Designing a minibinder against D-aminoacyl-tRNA deacylase 2

The surface covered by the binder was a strand of D-aminoacyl-tRNA deacylase 2, together with its neighbouring loops and nearby helical residues. It offered exposed backbone for hydrogen bonding, aromatic rings and several basic side chains. The binder had 80 residues and met this surface with its own strands and connecting loops. All structures and binding outcomes described here were computed rather than measured.

Target sequence: MAEGSRIPQARALLQQCLHARLQIRPADGDVAAQWVEVQRGLVIYVCFFKGADKELLPKMVNTLLNVKLSETENGKHVSILDLPGNILIIPQATLGGRLKGRNMQYHSNSGKEEGFELYSQFVTLCEKEVAANSKCAEARVVVEHGTYGNRQVLKLDTNGPFTHLIEF

Starting binder sequence: GKDLDIDYNPVFGMLFQAKAPLDGGTEVYASAYESNGKYYAFVYEVDEDDEIIREVEVEIDKDDMEEQFLETVEEFLEEQ

Co-folded model of the target and the binder:
Amino acid sequence: MAEGSRIPQARALLQQCLHARLQIRPADGDVAAQWVEVQRGLVIYVCFFKGADKELLPKMVNTLLNVKLSETENGKHVSILDLPGNILIIPQATLGGRLKGRNMQYHSNSGKEEGFELYSQFVTLCEKEVAANSKCAEARVVVEHGTYGNRQVLKLDTNGPFTHLIEF
Amino acid sequence: GKDLDIDYNPVFGMLFQAKAPLDGGTEVYASAYESNGKYYAFVYEVDEDDEIIREVEVEIDKDDMEEQFLETVEEFLEEQ
Repeated sequence: MAEGSRIPQARALLQQCLHARLQIRPADGDVAAQWVEVQRGLVIYVCFFKGADKELLPKMVNTLLNVKLSETENGKHVSILDLPGNILIIPQATLGGRLKGRNMQYHSNSGKEEGFELYSQFVTLCEKEVAANSKCAEARVVVEHGTYGNRQVLKLDTNGPFTHLIEF
Repeated sequence: GKDLDIDYNPVFGMLFQAKAPLDGGTEVYASAYESNGKYYAFVYEVDEDDEIIREVEVEIDKDDMEEQFLETVEEFLEEQ
């Protein structure tokens, strides 16, 4: 049984970090900027495309939280859940871009409202998976996330980001 | 007309983007953006090897950006 070419529904970029600090709301008049912070862990940048289906989200979470990319002291690669480590989730619409000539074009990106809903559910599912993991709970690891639609200043310390791209 | 596809999602400082295929197998792309307090429409045509065949950049008014962006793209499409 043949299926046509699958159009990607989502793109994730993963980086290892020693520490990350993300501004989730800029300063506004007298109100100071708001930041989130994680120690050692995994940074997940995520972009949703037009036609992305909410049914994909559990598969995305399972894949991203279980892929063996985090290095132990003994040089073994384990999942972020097994490390265990913290997770910073960053909405990153520019991952959807395609170079045409000398300019990036973003025609495949989800609409703003649809992307916000998918992103919000993705974050919630990541939080649930971490909360259900006994190793993560014992280590008191955290899940933090960026705000959809805002510029987000990132300060990232790594001992090698080991960047990986995964499409869904 | 051409099958003009317009995207109004602001990503990476792009205010509007458009694309259209042309009959000869080339494609036209366009972006509206801001630089140094001024606003521009940049329109270009690429061939099958992603080489730029022609391009134009036009300053557009902040208060009429969408209309002037579309006008610039439509004029570019007509100049074949």

At the start, binder V11 and F12 rested against target T94 and Y106, and binder Q17 hydrogen-bonded to the backbone of target M104 and Y106. Binder Y29, F42, Y44, D50 and I52 lined the target's stretch from K100 to Q105. Each trial edited the best binder so far, the incumbent, which was initially the starting design.

Trial 1. Relative to the incumbent, V11->Y/F12->P made a poorer predicted binder of the target. In this binder loop, V11 had lain against target A93, T94 and Y106, and Y11 kept T94 and Y106 but not A93. Replacing F12 with proline removed a ring from T94 and Y106, and P12 met target G149 instead. Binder D7 and P10 picked up contacts with target H107 and Y106, respectively. Losing the aromatic packing was a plausible cause, though the bulkier residue 11 may have contributed. The starting design stayed.

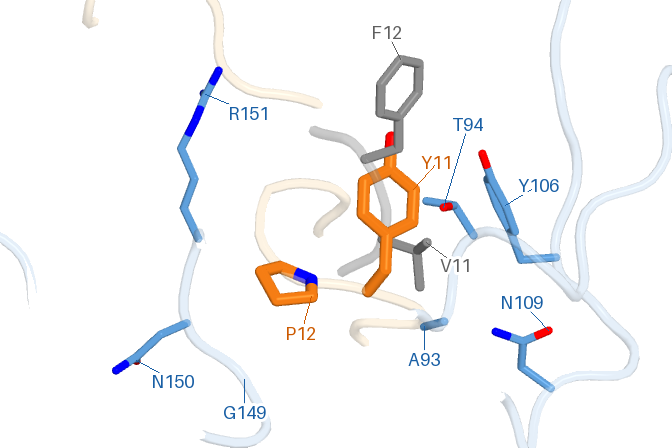
V11->Y/F12->P near target A93, T94, Y106 and G149, with old side chains in gray, new ones in orange and target residues in blue. Only one of the repeated predictions is pictured each time, with dashes for its possible hydrogen bonds; the text follows the consensus of the predictions, so the two can differ.

Trial 2. For predicted binding to the target, V11->E/D50->N was beneficial. Binder E11 gave up the valine's contact with target T94, but still lay against A93 and Y106 and added a salt bridge to K112. Glutamate can do both jobs, packing with its methylene groups while its carboxylate reaches a lysine. In another binder loop, N50 leaned on target K100 and hydrogen-bonded to the G101 backbone, just as D50 had. The salt bridge was the more visible explanation, but neither edit was tested alone. Both were carried into the new incumbent.

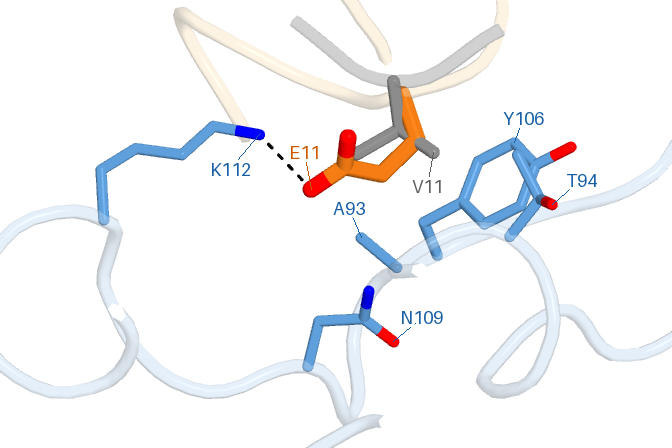
V11->E beside target A93, T94, Y106 and K112.

Trial 3. With D5->E/A30->G, the models indicated that binding would probably be improved. On the binder's first strand, D5 had only grazed target H107, whereas E5 formed a salt bridge with target K50. The extra methylene presumably brought the charge within reach. On the third strand, residue 30 made only marginal contact with target Q105 as either alanine or glycine, so contacts revealed nothing about its share of the gain. This variant became the incumbent, with both edits retained.

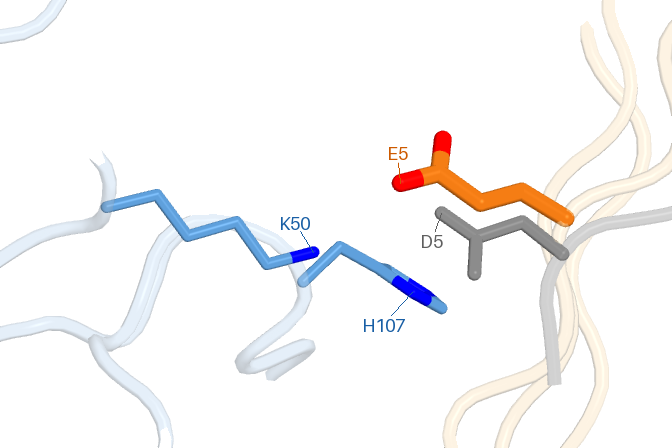
D5->E with target K50 and H107.

Trial 4. E5->Q/E11->R gave a binder predicted to be poorer than the incumbent. Neutral Q5 traded the salt bridge with target K50 for a hydrogen bond to the H107 backbone. R11 lay against target T94 and Y106, but brought a positive charge to the position that had paired with K112. Binder D7 took over K50 and bonded to H107, and binder Y8 met K112. Meanwhile, binder N9 lost its packing and backbone hydrogen bond with K112, and F12 left T94. The substitute contacts apparently did not repay these losses, and the edits were dropped.

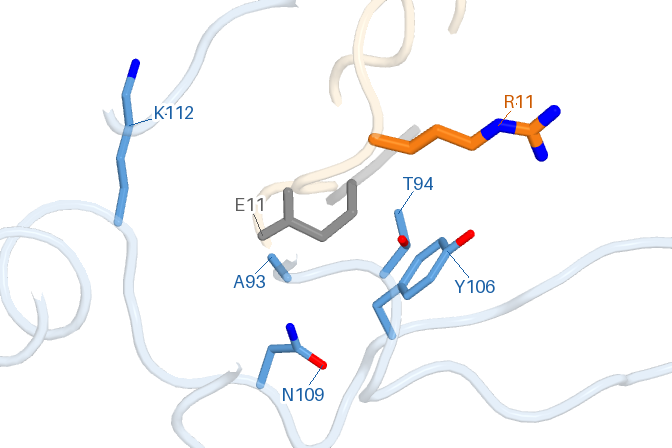
E11->R near target T94, Y106 and K112.

Trial 5. E11->V/Q17->N was very harmful to predicted binding. V11 touched target T94 and Y106 but could not form the K112 salt bridge. On the binder's second strand, Q17 had bonded to the backbone of target M104 and Y106 and packed against Q105. N17, a methylene shorter, merely brushed Q105, Y106 and H107. Binder N9 shifted from target K112 to Y106, F12 lost T94, and D7 paired with target K50. The shorter amide probably could not reach the backbone, although its cost could not be separated from that of V11. The incumbent was kept.

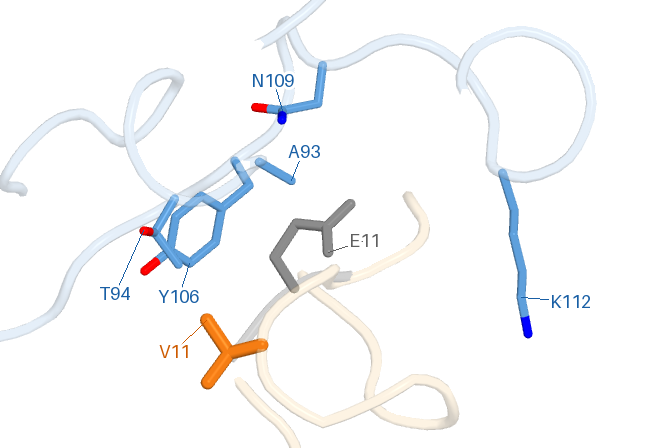
E11->V near target T94, Y106 and K112.

Trial 6. If P10->E/E11->Y were adopted, binding would probably be compromised, according to the prediction. In the binder loop, P10 had made a backbone hydrogen bond to target K112, while E10 found no lasting partner. Y11 packed against target A93, Y106 and N109 and bonded to the S110 backbone, but the salt bridge was gone. Binder N9 also left K112 and F12 left T94, while D7 engaged target K50 and H107. Moving the acid along by one position thus did not preserve the link to K112, and removing proline may have loosened the loop. Neither edit was retained.

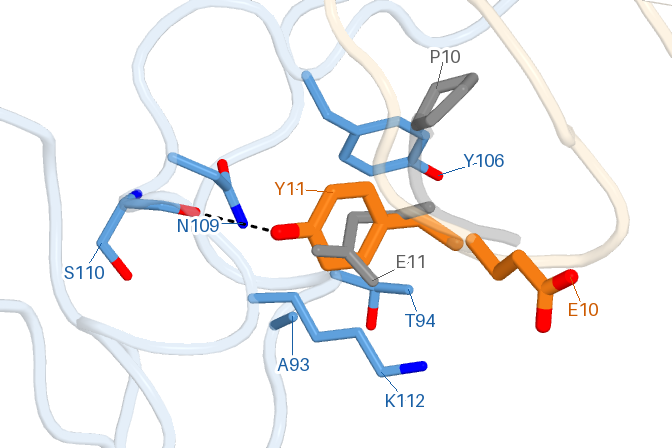
P10->E/E11->Y with target A93, Y106, N109, S110 and K112.

Trial 7. Compared with the incumbent, F12->Y/E27->K produced a much poorer predicted binder. The variant could not be placed reliably on the target, so its new contacts were unknown. Binder F12 had packed against target T94 and Y106, where an added hydroxyl might have been hard to accommodate. E27, on the binder's third strand, had formed a salt bridge with target K100, and a lysine there would be expected to repel it. The incumbent stood.

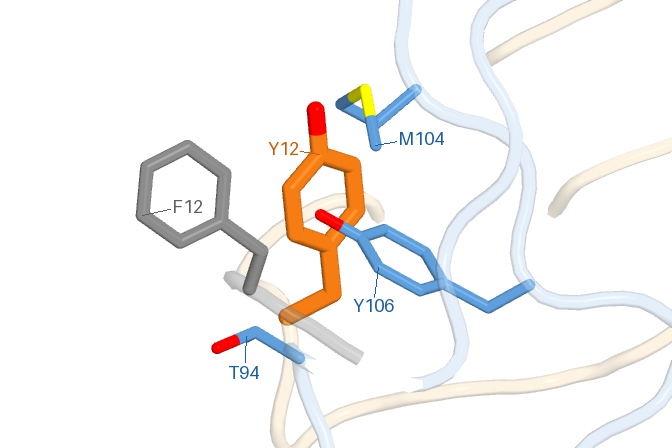
F12->Y, with the variant laid onto the earlier design's pose, beside target T94, M104 and Y106.

Trial 8. For binding to the target, N9->E/E27->K was predicted to be severely harmful. Again no trustworthy binding arrangement emerged. Binder N9 had packed against target K112 and made a backbone hydrogen bond with it, and glutamate may have disturbed that loop geometry despite its complementary charge. Sharing E27->K with the previous trial made the charge reversal beside target K100 a likely culprit, though it was never tried alone. The variant was set aside.

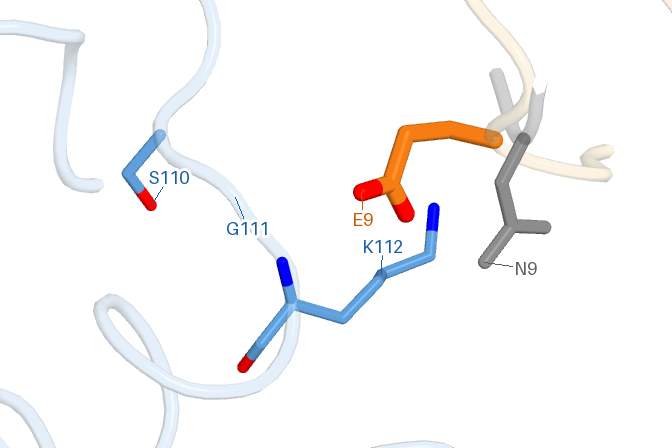
N9->E, superposed on the earlier design's pose, with target S110, G111 and K112.

Trial 9. Making E11->T/K19->R would probably weaken binding, as modelled. Binder T11 packed against target A93, T94 and Y106, much like the original valine, but was short and uncharged. The K112 salt bridge disappeared, along with the backbone hydrogen bond from binder N9 to K112. On the second strand, R19 rested on target H107 as K19 had. The visible losses therefore pointed to position 11, without clearing the arginine. The incumbent was unchanged.

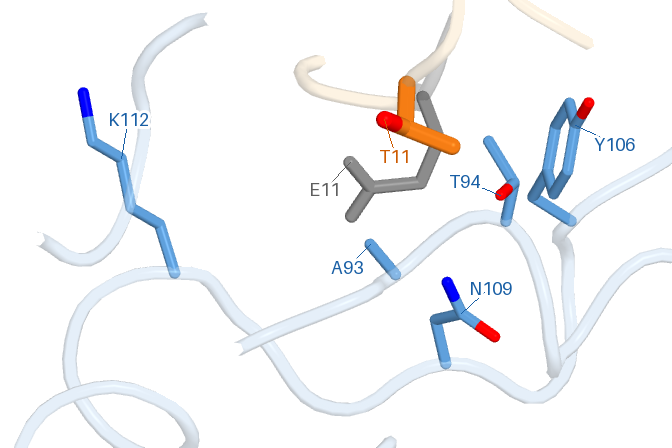
E11->T among target A93, T94, Y106 and K112.

Trial 10. V46->L/E55->Q left the binder poorer than the incumbent in predicted binding. On the fourth strand, L46 packed against target K100 and G101, which V46 had scarcely reached. On the fifth, neutral Q55 lost the salt bridge from E55 to target R102 and gained no stable replacement. Binder N9 and E11 also lost their links to target K112, while N9 met Y106 and D7 engaged target K50 and H107. The added packing seemingly did not offset the lost charge pairs, and both edits were discarded.

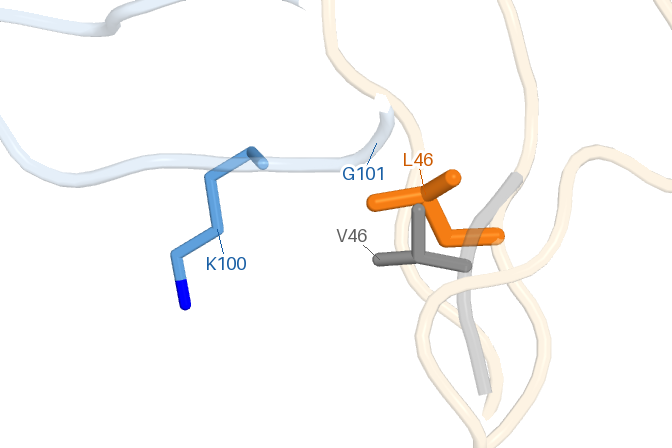
V46->L next to target K100 and G101.

Trial 11. The computed effect of E11->V/Q17->E on binding was strongly harmful. Binder V11 kept target A93 and Y106, but both it and N9 were disconnected from K112. E17 packed against target Q105, Y106 and H107 and still bonded to the Y106 backbone, but no longer to that of M104. Glutamate matches glutamine's length but lacks the amide NH2 that can donate to a backbone carbonyl. Together with trial 5, this suggested that position 17 needed both reach and a donor, although both trials also carried V11. The incumbent remained.

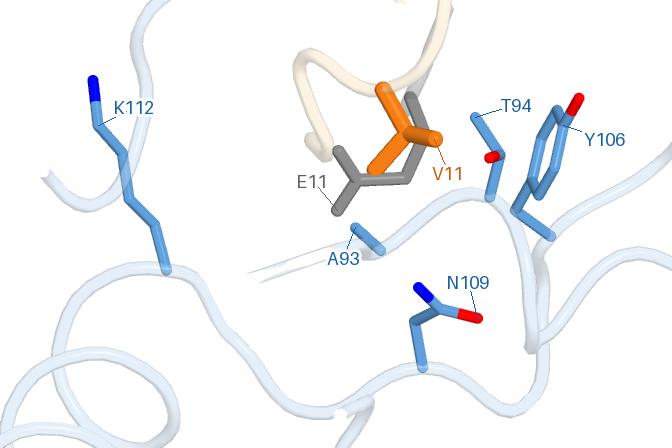
E11->V beside target A93, Y106 and K112.

Trial 12. With E5->A/V46->L in place, predicted binding was compromised. Binder A5 lost the salt bridge to target K50 and made no persistent contact, while L46 again packed against target K100 and G101. Binder D7 engaged target K50 and H107, and N9 bonded to the Y106 backbone. As in trial 10, N9 and E11 lost their links to K112, hinting that the larger leucine shifted the binder's seating. The edits were not kept.

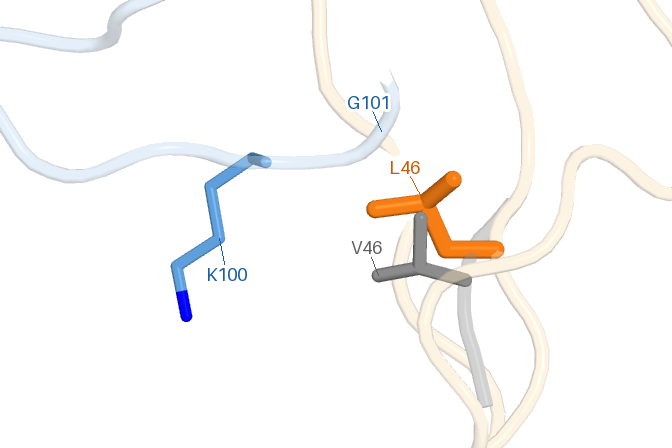
V46->L against target K100 and G101.

Trial 13. Relative to the incumbent, D7->H/E55->S made a far poorer binder in the prediction. On the first strand, D7 had only skimmed target Y106 and H107, whereas H7 packed against both and bonded to the Y106 backbone. However, S55 lost the salt bridge to target R102, binder N9 left K112, and E11 no longer rested on Y106. Histidine may have crowded the neighbouring loop, and the binder had also shed acids against a basic surface. The incumbent was retained.

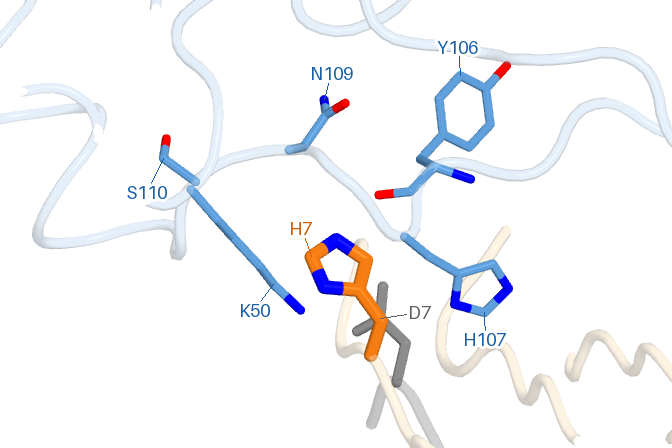
D7->H near target K50, Y106 and H107.

Trial 14. K19->P/S31->A was highly detrimental to modelled binding. No dependable complex was obtained. Binder K19 had lain against target H107, and S31, on the third strand, had hydrogen-bonded to target Q105. Alanine removed that hydroxyl, while proline, which has no backbone NH, may have disrupted the binder's second strand. Neither edit went forward.

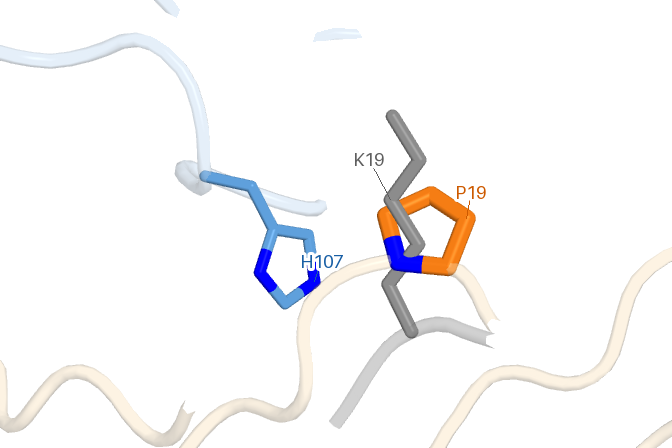
K19->P, overlaid on the earlier design's pose, beside target H107.

Trial 15. If N9->D/N50->L were made, predicted binding would probably be badly compromised. The modelling did not settle on a position for this variant. Binder N9 had contacted target K112, and binder N50 had packed against K100 and bonded to the G101 backbone. Aspartate and asparagine had both made that bond from position 50, whereas leucine had no polar group to offer. An acid at position 9 had also accompanied the large loss in trial 8, so either edit could have been responsible. The incumbent held.

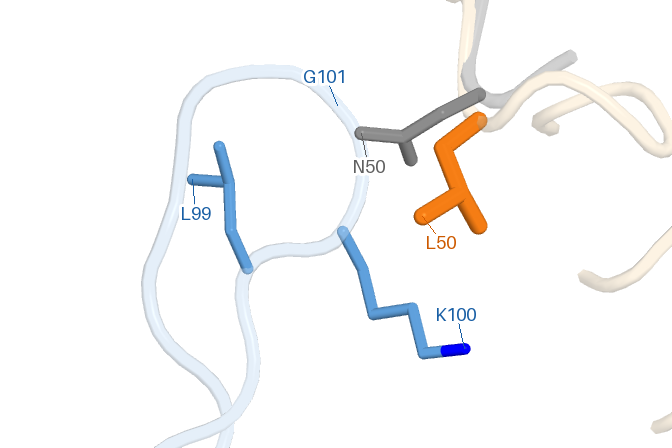
N50->L, placed on the earlier design's pose, with target L99, K100 and G101.

The best design overall was that of trial 3, carrying D5->E/V11->E/A30->G/D50->N. It was predicted to bind better than the starting design, and its interface was modelled with confidence.

Final binder sequence: GKDLEIDYNPEFGMLFQAKAPLDGGTEVYGSAYESNGKYYAFVYEVDEDNEIIREVEVEIDKDDMEEQFLETVEEFLEEQ

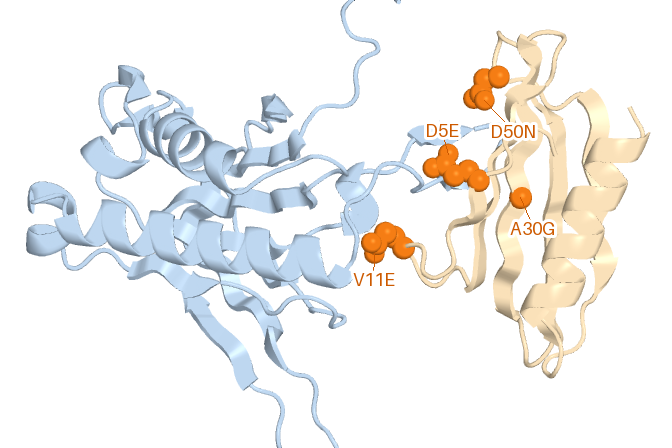
The whole final complex, with the target in pale blue, the binder in pale orange and the side chains that differ from the start as orange spheres.

For this target, the predictions favored a polar and aromatic centre ringed by acids, although paired edits left each residue's role an inference. Binder glutamates at 5, 11, 27 and 55 paired with target K50, K112, K100 and R102, respectively. At the centre, the models favored glutamine at 17 for the backbone of target M104 and Y106, and phenylalanine at 12 against T94 and Y106. Binder N9 and P10 held K112, K19 rested on H107, S31 bonded to Q105, and a small polar residue at 50 met the G101 backbone. Binder Y29, F42 and Y44 covered the target's K100 to H107 stretch throughout the search, but were never varied.

The predictions argued against neutralizing or reversing those glutamates, shortening or charging Q17, and placing an acid at 9, proline at 12 or 19, or leucine at 50. Extra packing from larger residues at 7, 11 or 46 came with no net gain, and each time the binder's links to target K112 were eroded.